# Editing a nanobody against thioredoxin

Target, thioredoxin: MSSTVELTKENFDQTVTENEFVLIDFWASWCGPCRQFAPVYEKAAEENPDLVFGKIDTEAQPELAQAFGIQSIPTLMIVRDQVAVFAQPGALPEAALTDVIGQARKLDMDEVRKSVAEQQAQQGE

Starting nanobody, numbered sequentially along its chain: QLQLVESGGGLVQAGGSMRLSCAASRNVTLFLTGWHRQAPGKQRELVAKIFLGMTNYADSVKGRFTISRDNTKNTVYLQMNSLKVEDTAVYYCAAYRFSSDKEYWGQGTQVTVSS

Co-folded model of the target and the binder:
Amino acid sequence: MSSTVELTKENFDQTVTENEFVLIDFWASWCGPCRQFAPVYEKAAEENPDLVFGKIDTEAQPELAQAFGIQSIPTLMIVRDQVAVFAQPGALPEAALTDVIGQARKLDMDEVRKSVAEQQAQQGE
Amino acid sequence: QLQLVESGGGLVQAGGSMRLSCAASRNVTLFLTGWHRQAPGKQRELVAKIFLGMTNYADSVKGRFTISRDNTKNTVYLQMNSLKVEDTAVYYCAAYRFSSDKEYWGQGTQVTVSS
């Protein structure tokens, strides 16, 4: 059984509500770089069982991909506490993915939420 | 079950700025929220959207408009700068939630840009 989870319109809300740290690989079967990234992503999932590694098939879930504004694949996104904290197009090599995961784990989510609220308050004036 | 109320529209001179607000009757954190507009005789078009902090814009407004959302106030904002006459339209707030597949719309607010 794969360590990754297929994300769809039907399970997306529950996944990000029940899990504080969700990675997302946006992919499609026709995408060569996506196939090259898949084993890197799956290995990271096996090495980080405390995190949810999701995959969104952009051909099967076009509305969900559009909601995030995905314009190229693969794209890696990290959602922590229902806030997208990382989004980068391109297949990451293993070392880069490990580094991004490590940096995302170190985020102070109270400070992230405070920073977002402060930016919104300034724009709201 | 979700009500959206727009405010902040009105008359503004070209080159000016205006800020629209959309107050939601409940928390919209897991909603795809955004602004659409409809100019006279035209189809409604997406202007900007925000989902989980990720923003996207129509090409015609990039660099001039900024969407933001304050989840503690259940409010979505659209900051419009460098306004052009072609930005004249009724602006609608919209919200959509994938789990329920339900779409919600506000009543709209008129923005008129004079030359």
């Amino acid at each position: 059984m794969s360590s990754t989870v297929e994300l769809t319109k039907e399970n997306f809300d529950q996944t990000v509500t029940e899990n504080e740290f969700v990675l997302i690989d946006f992919w499609a079967s026709w995408c060569g770089p996506c196939r090259q990234f898949a084993p890197v992503y799956e290995k990271a999932a096996e090495e980080n069982p405390d995190l949810v590694f999701g995959k969104i098939d952009t051909e099967a879930q076009p509305e969900l991909a559009q909601a995030f504004g995905i314009q190229s694949i693969p794209t890696l996104m990290i959602v922590r506490d229902q806030v997208a904290v990382f989004a980068q197009p391109g297949a990451l090599p293993e070392a880069a993915l490990t580094d991004v995961i490590g940096q995302a784990r170190k985020l102070d989510m109270d400070e992230v939420r405070k920073s977002v609220a402060e930016q919104q308050a300034q724009q709201g004036e | 079950q979700l009500q959206l109320v727009e405010s902040g529209g009105g008359l503004v001179q070209a080159g000016g700025s205006m800020r629209l607000s959309c107050a939601a009757s409940r928390n919209v954190t897991l909603f795809l929220t955004g602004w659409h507009r409809q100019a006279p005789g035209k189809q409604r078009e997406l202007v900007a959207k925000i989902f989980l902090g990720m923003t996207n814009y129509a090409d015609s407004v990039k660099g001039r408009f900024t969407i933001s959302r304050d989840n503690t106030k259940n409010t979505v904002y659209l900051q419009m700068n460098s306004l052009k006459v072609e930005d004249t339209a009724v602006y609608y707030c919209a919200a959509y939630r994938f789990s329920s597949d339900k779409e919600y719309w506000g009543q709209g607010t008129q923005v008129t840009v004079s030359s």

Every structure and binding outcome described here is computed rather than measured.

## F51H

What happens when histidine replaces Phe51 in the binder's CDR2?

Result: The variant ranks lower, and the starting design remains the current lead. Phe51 rests against target Phe12, Ala67 and Phe68, whereas the variant cannot be placed reliably. Histidine is probably too polar for this hydrophobic patch.

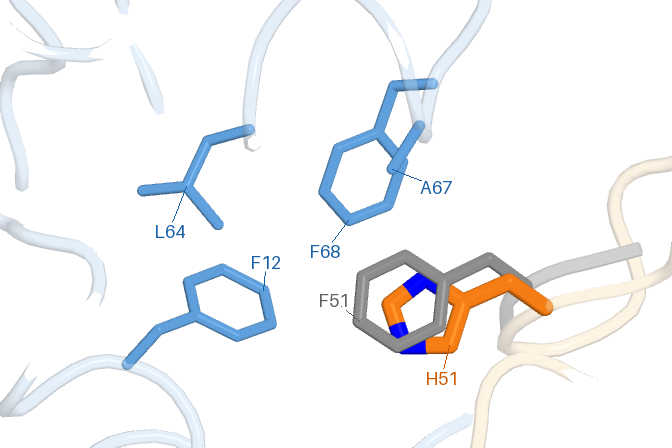
F51H, with the old side chain in gray, the new one in orange and target Phe12, Leu64, Ala67 and Phe68 in blue. Only one of the repeated predictions is pictured each time, with dashes for its possible hydrogen bonds; the text goes by what most predictions agree on, which may be fewer bonds.

## L30F and L32Y

How does the binder fare with aromatic rings replacing two CDR1 leucines?

Result: Predicted affinity falls sharply. Binder Leu30 touches target Asp13 and Gln82, and binder Leu32 meets target Ala67. The variant has no dependable modelled position. The larger rings may crowd the interface, but this pair cannot show which edit matters.

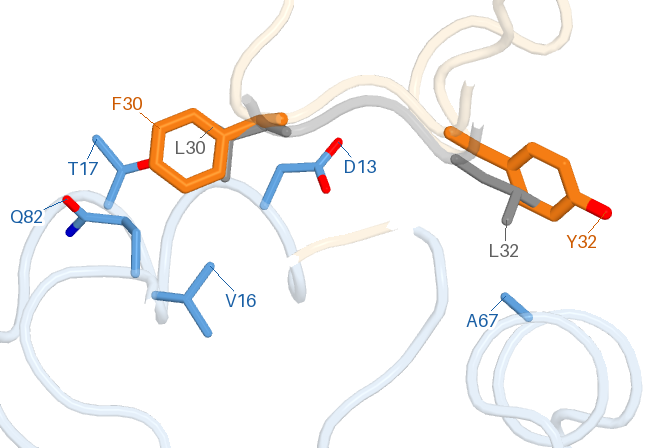
L30F and L32Y with target Asp13, Val16, Thr17, Ala67 and Gln82.

## S99P

What does proline do in place of Ser99 in the binder's CDR3?

Result: It comes out far behind in the prediction. Ser99 touches and hydrogen-bonds to target Asp13, while the variant's placement is uncertain. Proline restricts the backbone and lacks an amide hydrogen, so it may distort the loop.

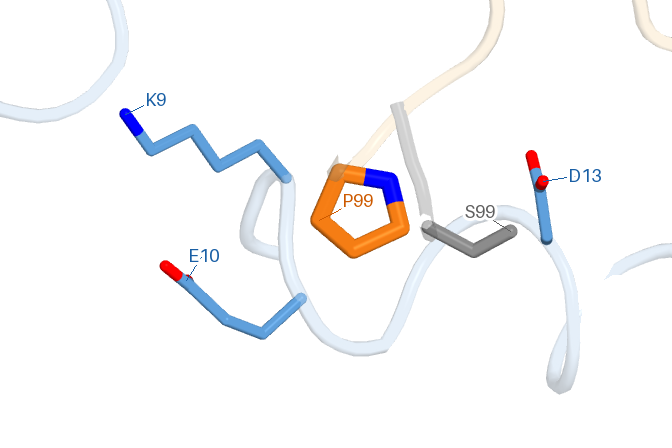
S99P beside target Lys9, Glu10 and Asp13.

## L32Y

What is the effect of the CDR1 edit L32Y alone?

Result: The variant ranks far worse, so this edit needs no help from L30F to cause a large setback. Binder Leu32 lies against Ala67 on a target helix, and no reliable complex emerges with tyrosine. The site may lack room for a long ring with a polar tip.

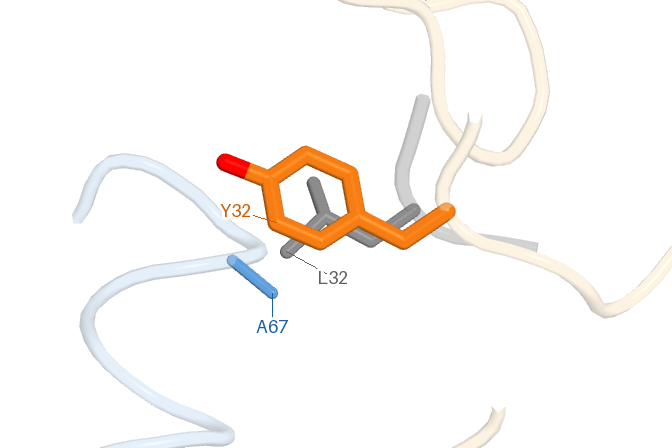
L32Y next to target Ala67.

## F51G and L52I

What follows when the binder's CDR2 takes glycine at 51 and isoleucine at 52?

Result: The pair is predicted to impair binding severely. Binder Phe51 and Leu52 both contact target Phe12 and Phe68, and Leu52 shares a backbone hydrogen bond with target Ala84. The variant's contacts cannot be assigned. Removing the ring, moving a branch closer to the backbone, or both could be responsible.

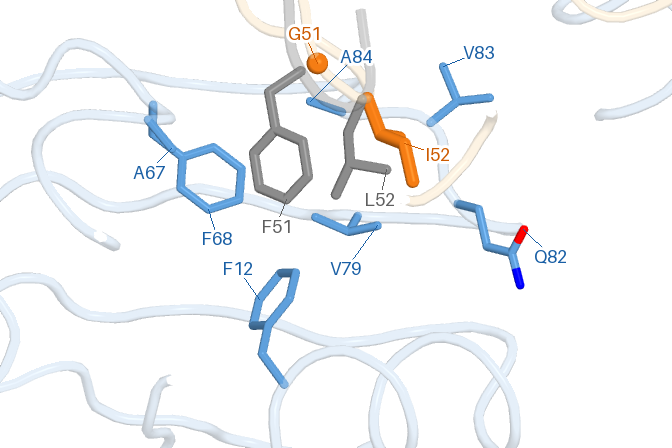
F51G and L52I laid onto the earlier design's pose, with target Phe12, Ala67, Phe68, Val79, Gln82, Val83 and Ala84.

## T29L

How does leucine compare with Thr29 in the binder's CDR1?

Result: It ranks far lower. Thr29 sits against Gln82 in a target loop, and the variant finds no convincing placement. A small polar residue may suit this polar neighbor better than a larger, greasy one.

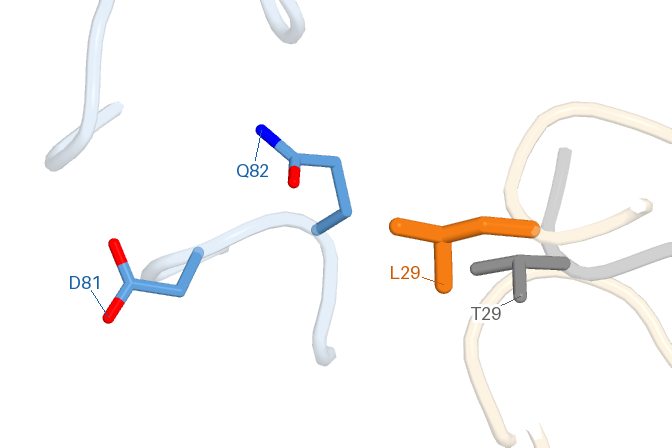
T29L near target Asp81 and Gln82.

## F51L

What if the binder's Phe51 becomes leucine?

Result: The ranking is about the same, and the current lead keeps Phe51. Leucine retains target Ala67 and Phe68 but loses target Phe12, while binder Leu52 picks up target Val79. Taken with F51H, this suggests that hydrophobic character matters more here than an aromatic ring.

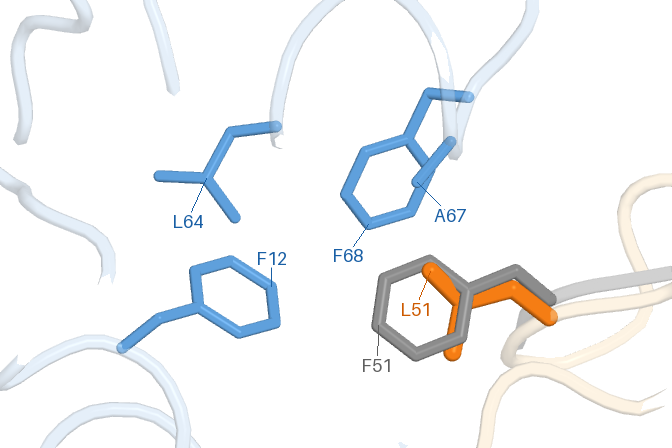
F51L among target Phe12, Leu64, Ala67 and Phe68.

## L52D

How does the binder respond to aspartate in place of CDR2 Leu52?

Result: Predicted affinity falls steeply. Leu52 nestles against target Phe12 and Phe68, whereas the variant yields no trustworthy arrangement. Burying a negative charge beside those rings would probably cost favorable interactions with water.

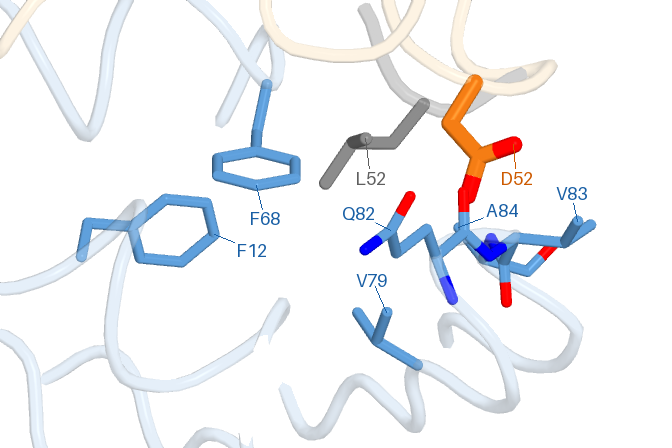
L52D laid onto the earlier design's pose, with target Phe12, Phe68, Val79, Gln82, Val83 and Ala84.

## G53N

What comes of replacing Gly53 in the binder's CDR2 with asparagine?

Result: The variant ranks far better and becomes the current lead. Glycine has no consistent contact, but Asn53 lies against target Val83 and Ala84 and hydrogen-bonds to the Ala84 backbone. Its amide plausibly anchors CDR2 to this target strand.

Other contacts shift too. Binder Leu30, Leu52 and Met54 gain target Val16, Val79 and Phe68, respectively. Leu52 gives up target Phe12 and its backbone bond to target Ala84, and binder Lys49 loses its hydrogen bond to the backbone of target Gln66.

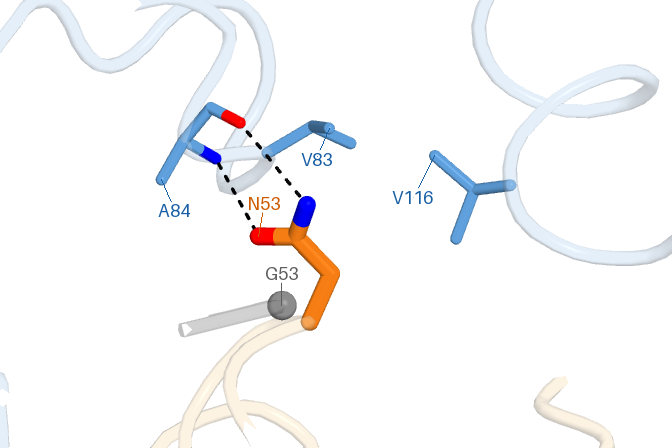
G53N with target Val83, Ala84 and Val116.

## K49N and N53I

Where does the binder rank with asparagine at 49 and isoleucine at 53 in CDR2?

Result: It comes out far behind the current lead in the prediction. Binder Lys49 only grazes target Gln66, while binder Asn53 bonds to the backbone of target Ala84. The variant cannot be positioned with confidence. Losing the amide at 53 is a plausible cause, though either edit could contribute.

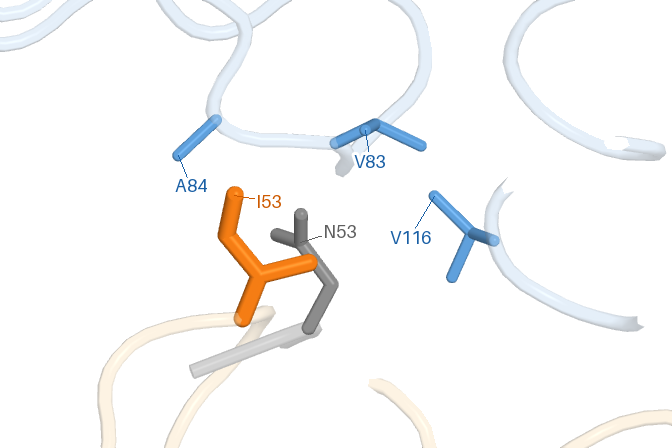
The N53I edit with target Val83, Ala84 and Val116.

## N53L

What happens when the binder's Asn53 becomes the similarly shaped leucine?

Result: Predicted affinity falls a long way. The modelled complex is too uncertain to read, but leucine's side chain cannot reproduce the hydrogen bond to target Ala84. Shape alone appears insufficient here.

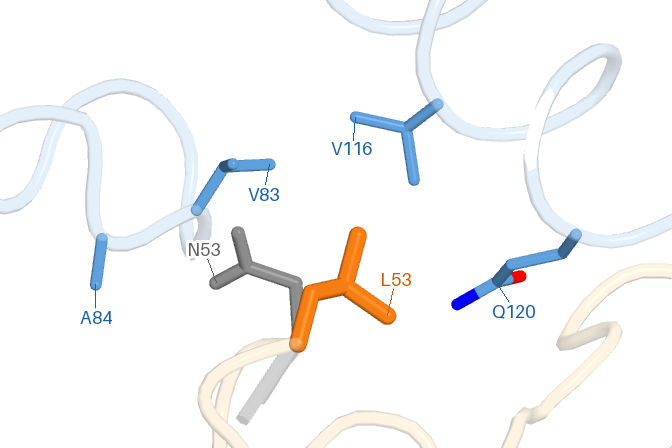
N53L near target Val83, Ala84, Val116 and Gln120.

## F98N

How does asparagine perform in place of Phe98 in the binder's CDR3?

Result: The variant ranks far worse. Phe98 spans target Lys9, Glu63, Leu64 and Ala67, and asparagine keeps only Lys9 and Leu64. Binder Lys49 regains its bond to the backbone of target Gln66, which apparently cannot offset the lost nonpolar surface.

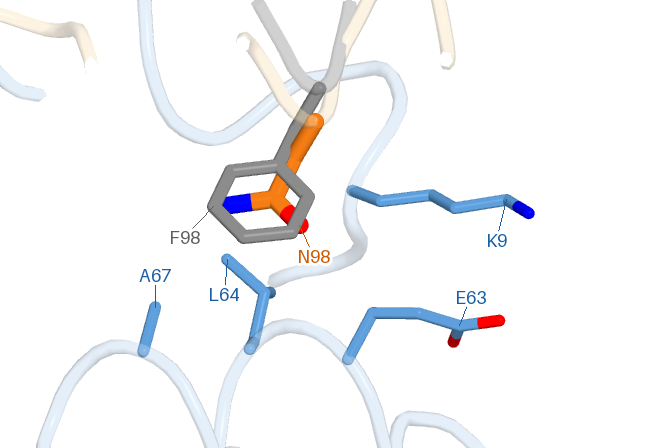
F98N with target Lys9, Glu63, Leu64 and Ala67.

## N53I

What does N53I do when the binder keeps Lys49?

Result: By itself, it is predicted to impair binding greatly. No reliable placement emerges, and isoleucine, like leucine, has no side-chain group to bond with the backbone of target Ala84. Both results point to the value of the amide.

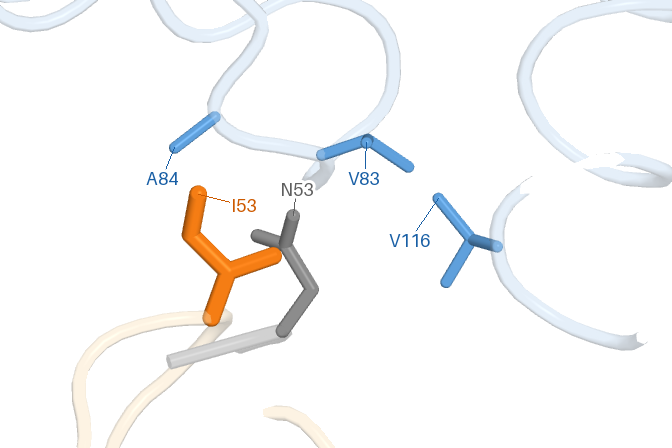
N53I beside target Val83, Ala84 and Val116.

## S99K

What if lysine takes the place of Ser99 in the binder's CDR3?

Result: Predicted affinity is essentially unchanged, and serine stays. In the current lead, Ser99 shares a backbone-to-backbone hydrogen bond with target Lys9, whereas the new lysine only brushes target Lys9 and Glu10. The contrast with proline suggests that backbone shape counts for more than side-chain identity.

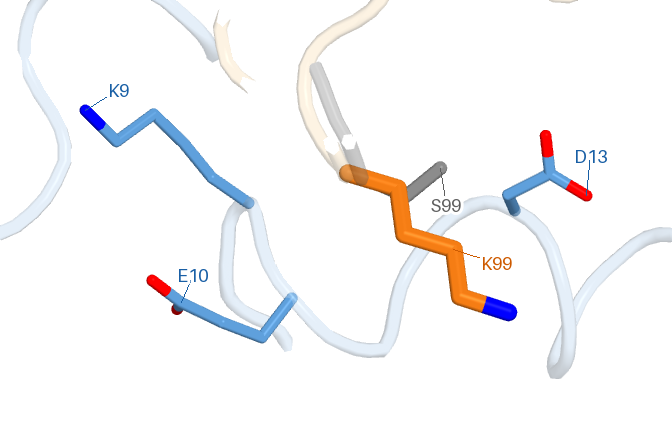
S99K near target Lys9, Glu10 and Asp13.

## F98Y

What is the effect of adding a hydroxyl to the binder's Phe98?

Result: The tyrosine variant ranks far lower. It keeps the contacts with target Lys9, Glu63, Leu64 and Ala67 and adds a hydrogen bond to the Glu63 backbone, so the contacts do not explain the drop. One possibility is that partly burying the hydroxyl costs more than the bond returns.

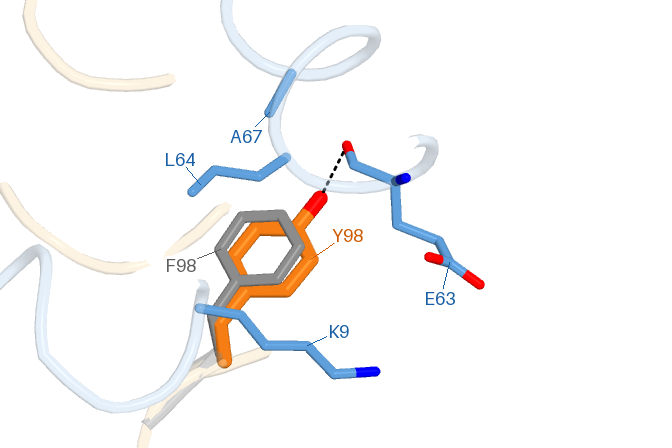
F98Y among target Lys9, Glu63, Leu64 and Ala67.

## M54L and R97K

How does the binder fare with leucine at CDR2 position 54 and lysine at CDR3 position 97?

Result: Predicted affinity rises, and both edits join G53N in the current lead. Binder Leu54 touches target Phe68, Met77 and Ala84, just as methionine does. Binder Arg97 forms a salt bridge with target Asp13, which lysine hardly reaches. These contacts offer no clear reason for the gain. The less flexible leucine may settle more easily, but neither edit can be credited alone.

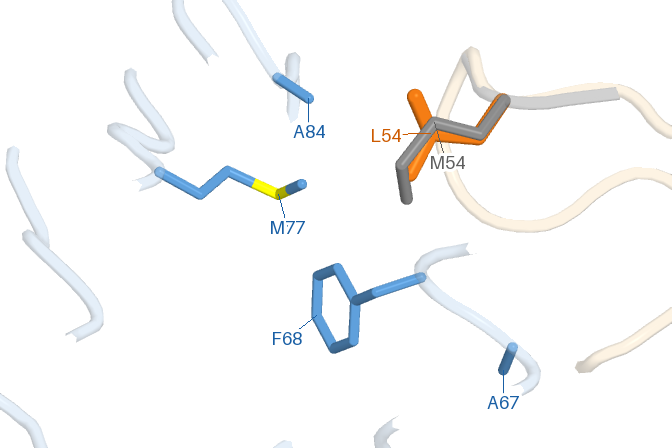
The M54L edit with target Ala67, Phe68, Met77 and Ala84.

## T29Y and T55S

What follows when binder Thr29 in CDR1 becomes tyrosine and Thr55 in CDR2 becomes serine?

Result: The pair comes out behind in the prediction. Thr29 only skims target Gln82 in the current lead, while tyrosine leans on it and bonds to its backbone. Neither residue at 55 makes a lasting contact. Binder Lys49 recovers its bond to target Gln66, but binder Leu30 loses target Val16, and binder Leu52 loses target Val79 and Gln82. The lost packing may outweigh the added hydrogen bonds.

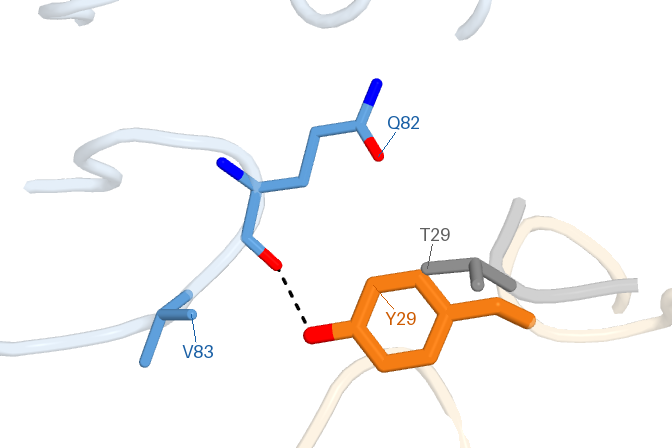
The T29Y edit beside target Gln82 and Val83.

## L52V and F98L

What happens with valine at 52 in the binder's CDR2 and leucine at 98 in its CDR3?

Result: The variant ranks worse. Binder Leu52 reaches target Phe68, Val79 and Gln82, whereas valine meets only target Val83. Binder Leu98 keeps target Lys9, Glu63 and Leu64 but loses Ala67. Binder Ser99 gains target Glu10, and binder Asp101 forms a salt bridge with target Lys9, apparently too little to make up for the reduced hydrophobic contact.

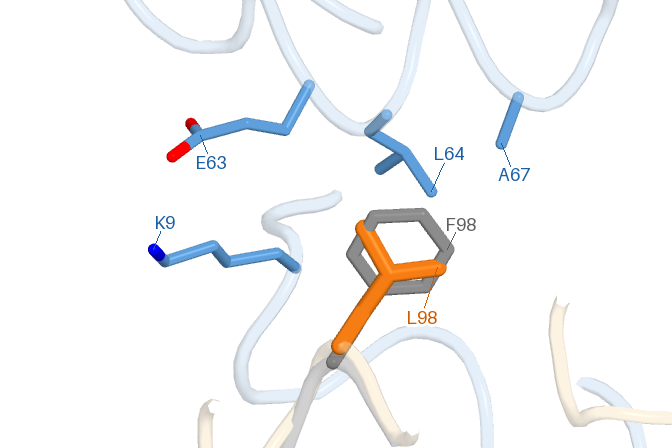
The F98L edit with target Lys9, Glu63, Leu64 and Ala67.

## F98L

How does F98L compare when the binder keeps Leu52?

Result: It ranks about level with the current lead, which retains Phe98. Of the ring's target partners, leucine holds only Glu63, while binder Ser99 gains target Glu10. The contacts do not explain this tolerance, although leucine is nonpolar, unlike asparagine or tyrosine's hydroxyl. The comparison implicates L52V in the previous variant's decline.

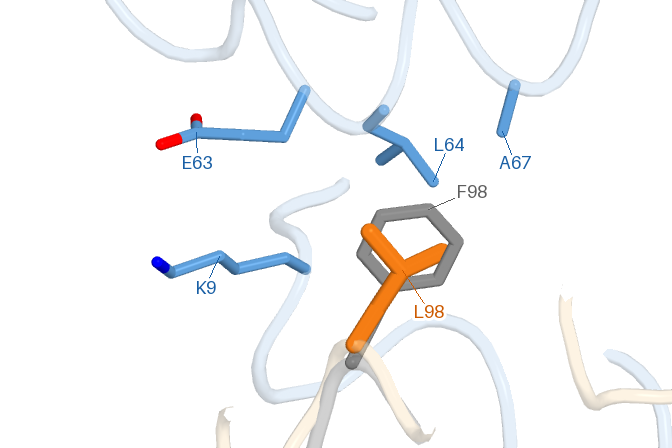
F98L near target Lys9, Glu63, Leu64 and Ala67.

## The final design: G53N, M54L and R97K

The best design overall carries these three edits. It ranks far better than the starting nanobody, and its interface is predicted with confidence.

Final sequence: QLQLVESGGGLVQAGGSMRLSCAASRNVTLFLTGWHRQAPGKQRELVAKIFLNLTNYADSVKGRFTISRDNTKNTVYLQMNSLKVEDTAVYYCAAYKFSSDKEYWGQGTQVTVSS

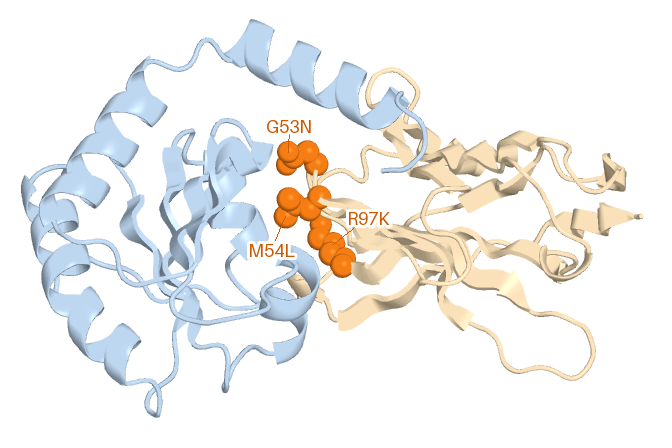
The whole final complex, with thioredoxin in pale blue, the binder in pale orange and the side chains changed by G53N, M54L and R97K as orange spheres.

## What thioredoxin wants from a binder

The predictions favor a hydrophobic CDR2 with a polar anchor. Binder Phe51, Leu52 and Leu54 gather around target Phe68 and together reach target Phe12, Ala67, Met77 and Val79. Position 51 accepts phenylalanine or leucine, and 52 does best with leucine. Leucine at 54 is favored together with lysine at 97. The anchor is binder Asn53, which hydrogen-bonds to the backbone of target Ala84 and gives the clearest predicted gain.

Outside CDR2, the predictions favor phenylalanine or leucine at binder position 98, facing the target helix around Glu63. They also favor keeping binder Thr29, Leu30 and Leu32 in CDR1, although Leu30 is never edited alone. Position 99 accepts serine or lysine.

In the binder, the predictions argue against histidine at 51, aspartate and probably valine at 52, leucine or isoleucine at 53, polar groups at 98, tyrosine at 32, proline at 99 and probably added bulk at 29. An extra hydrogen bond or salt bridge does not ensure better predicted binding, especially when hydrophobic contact is lost along with it.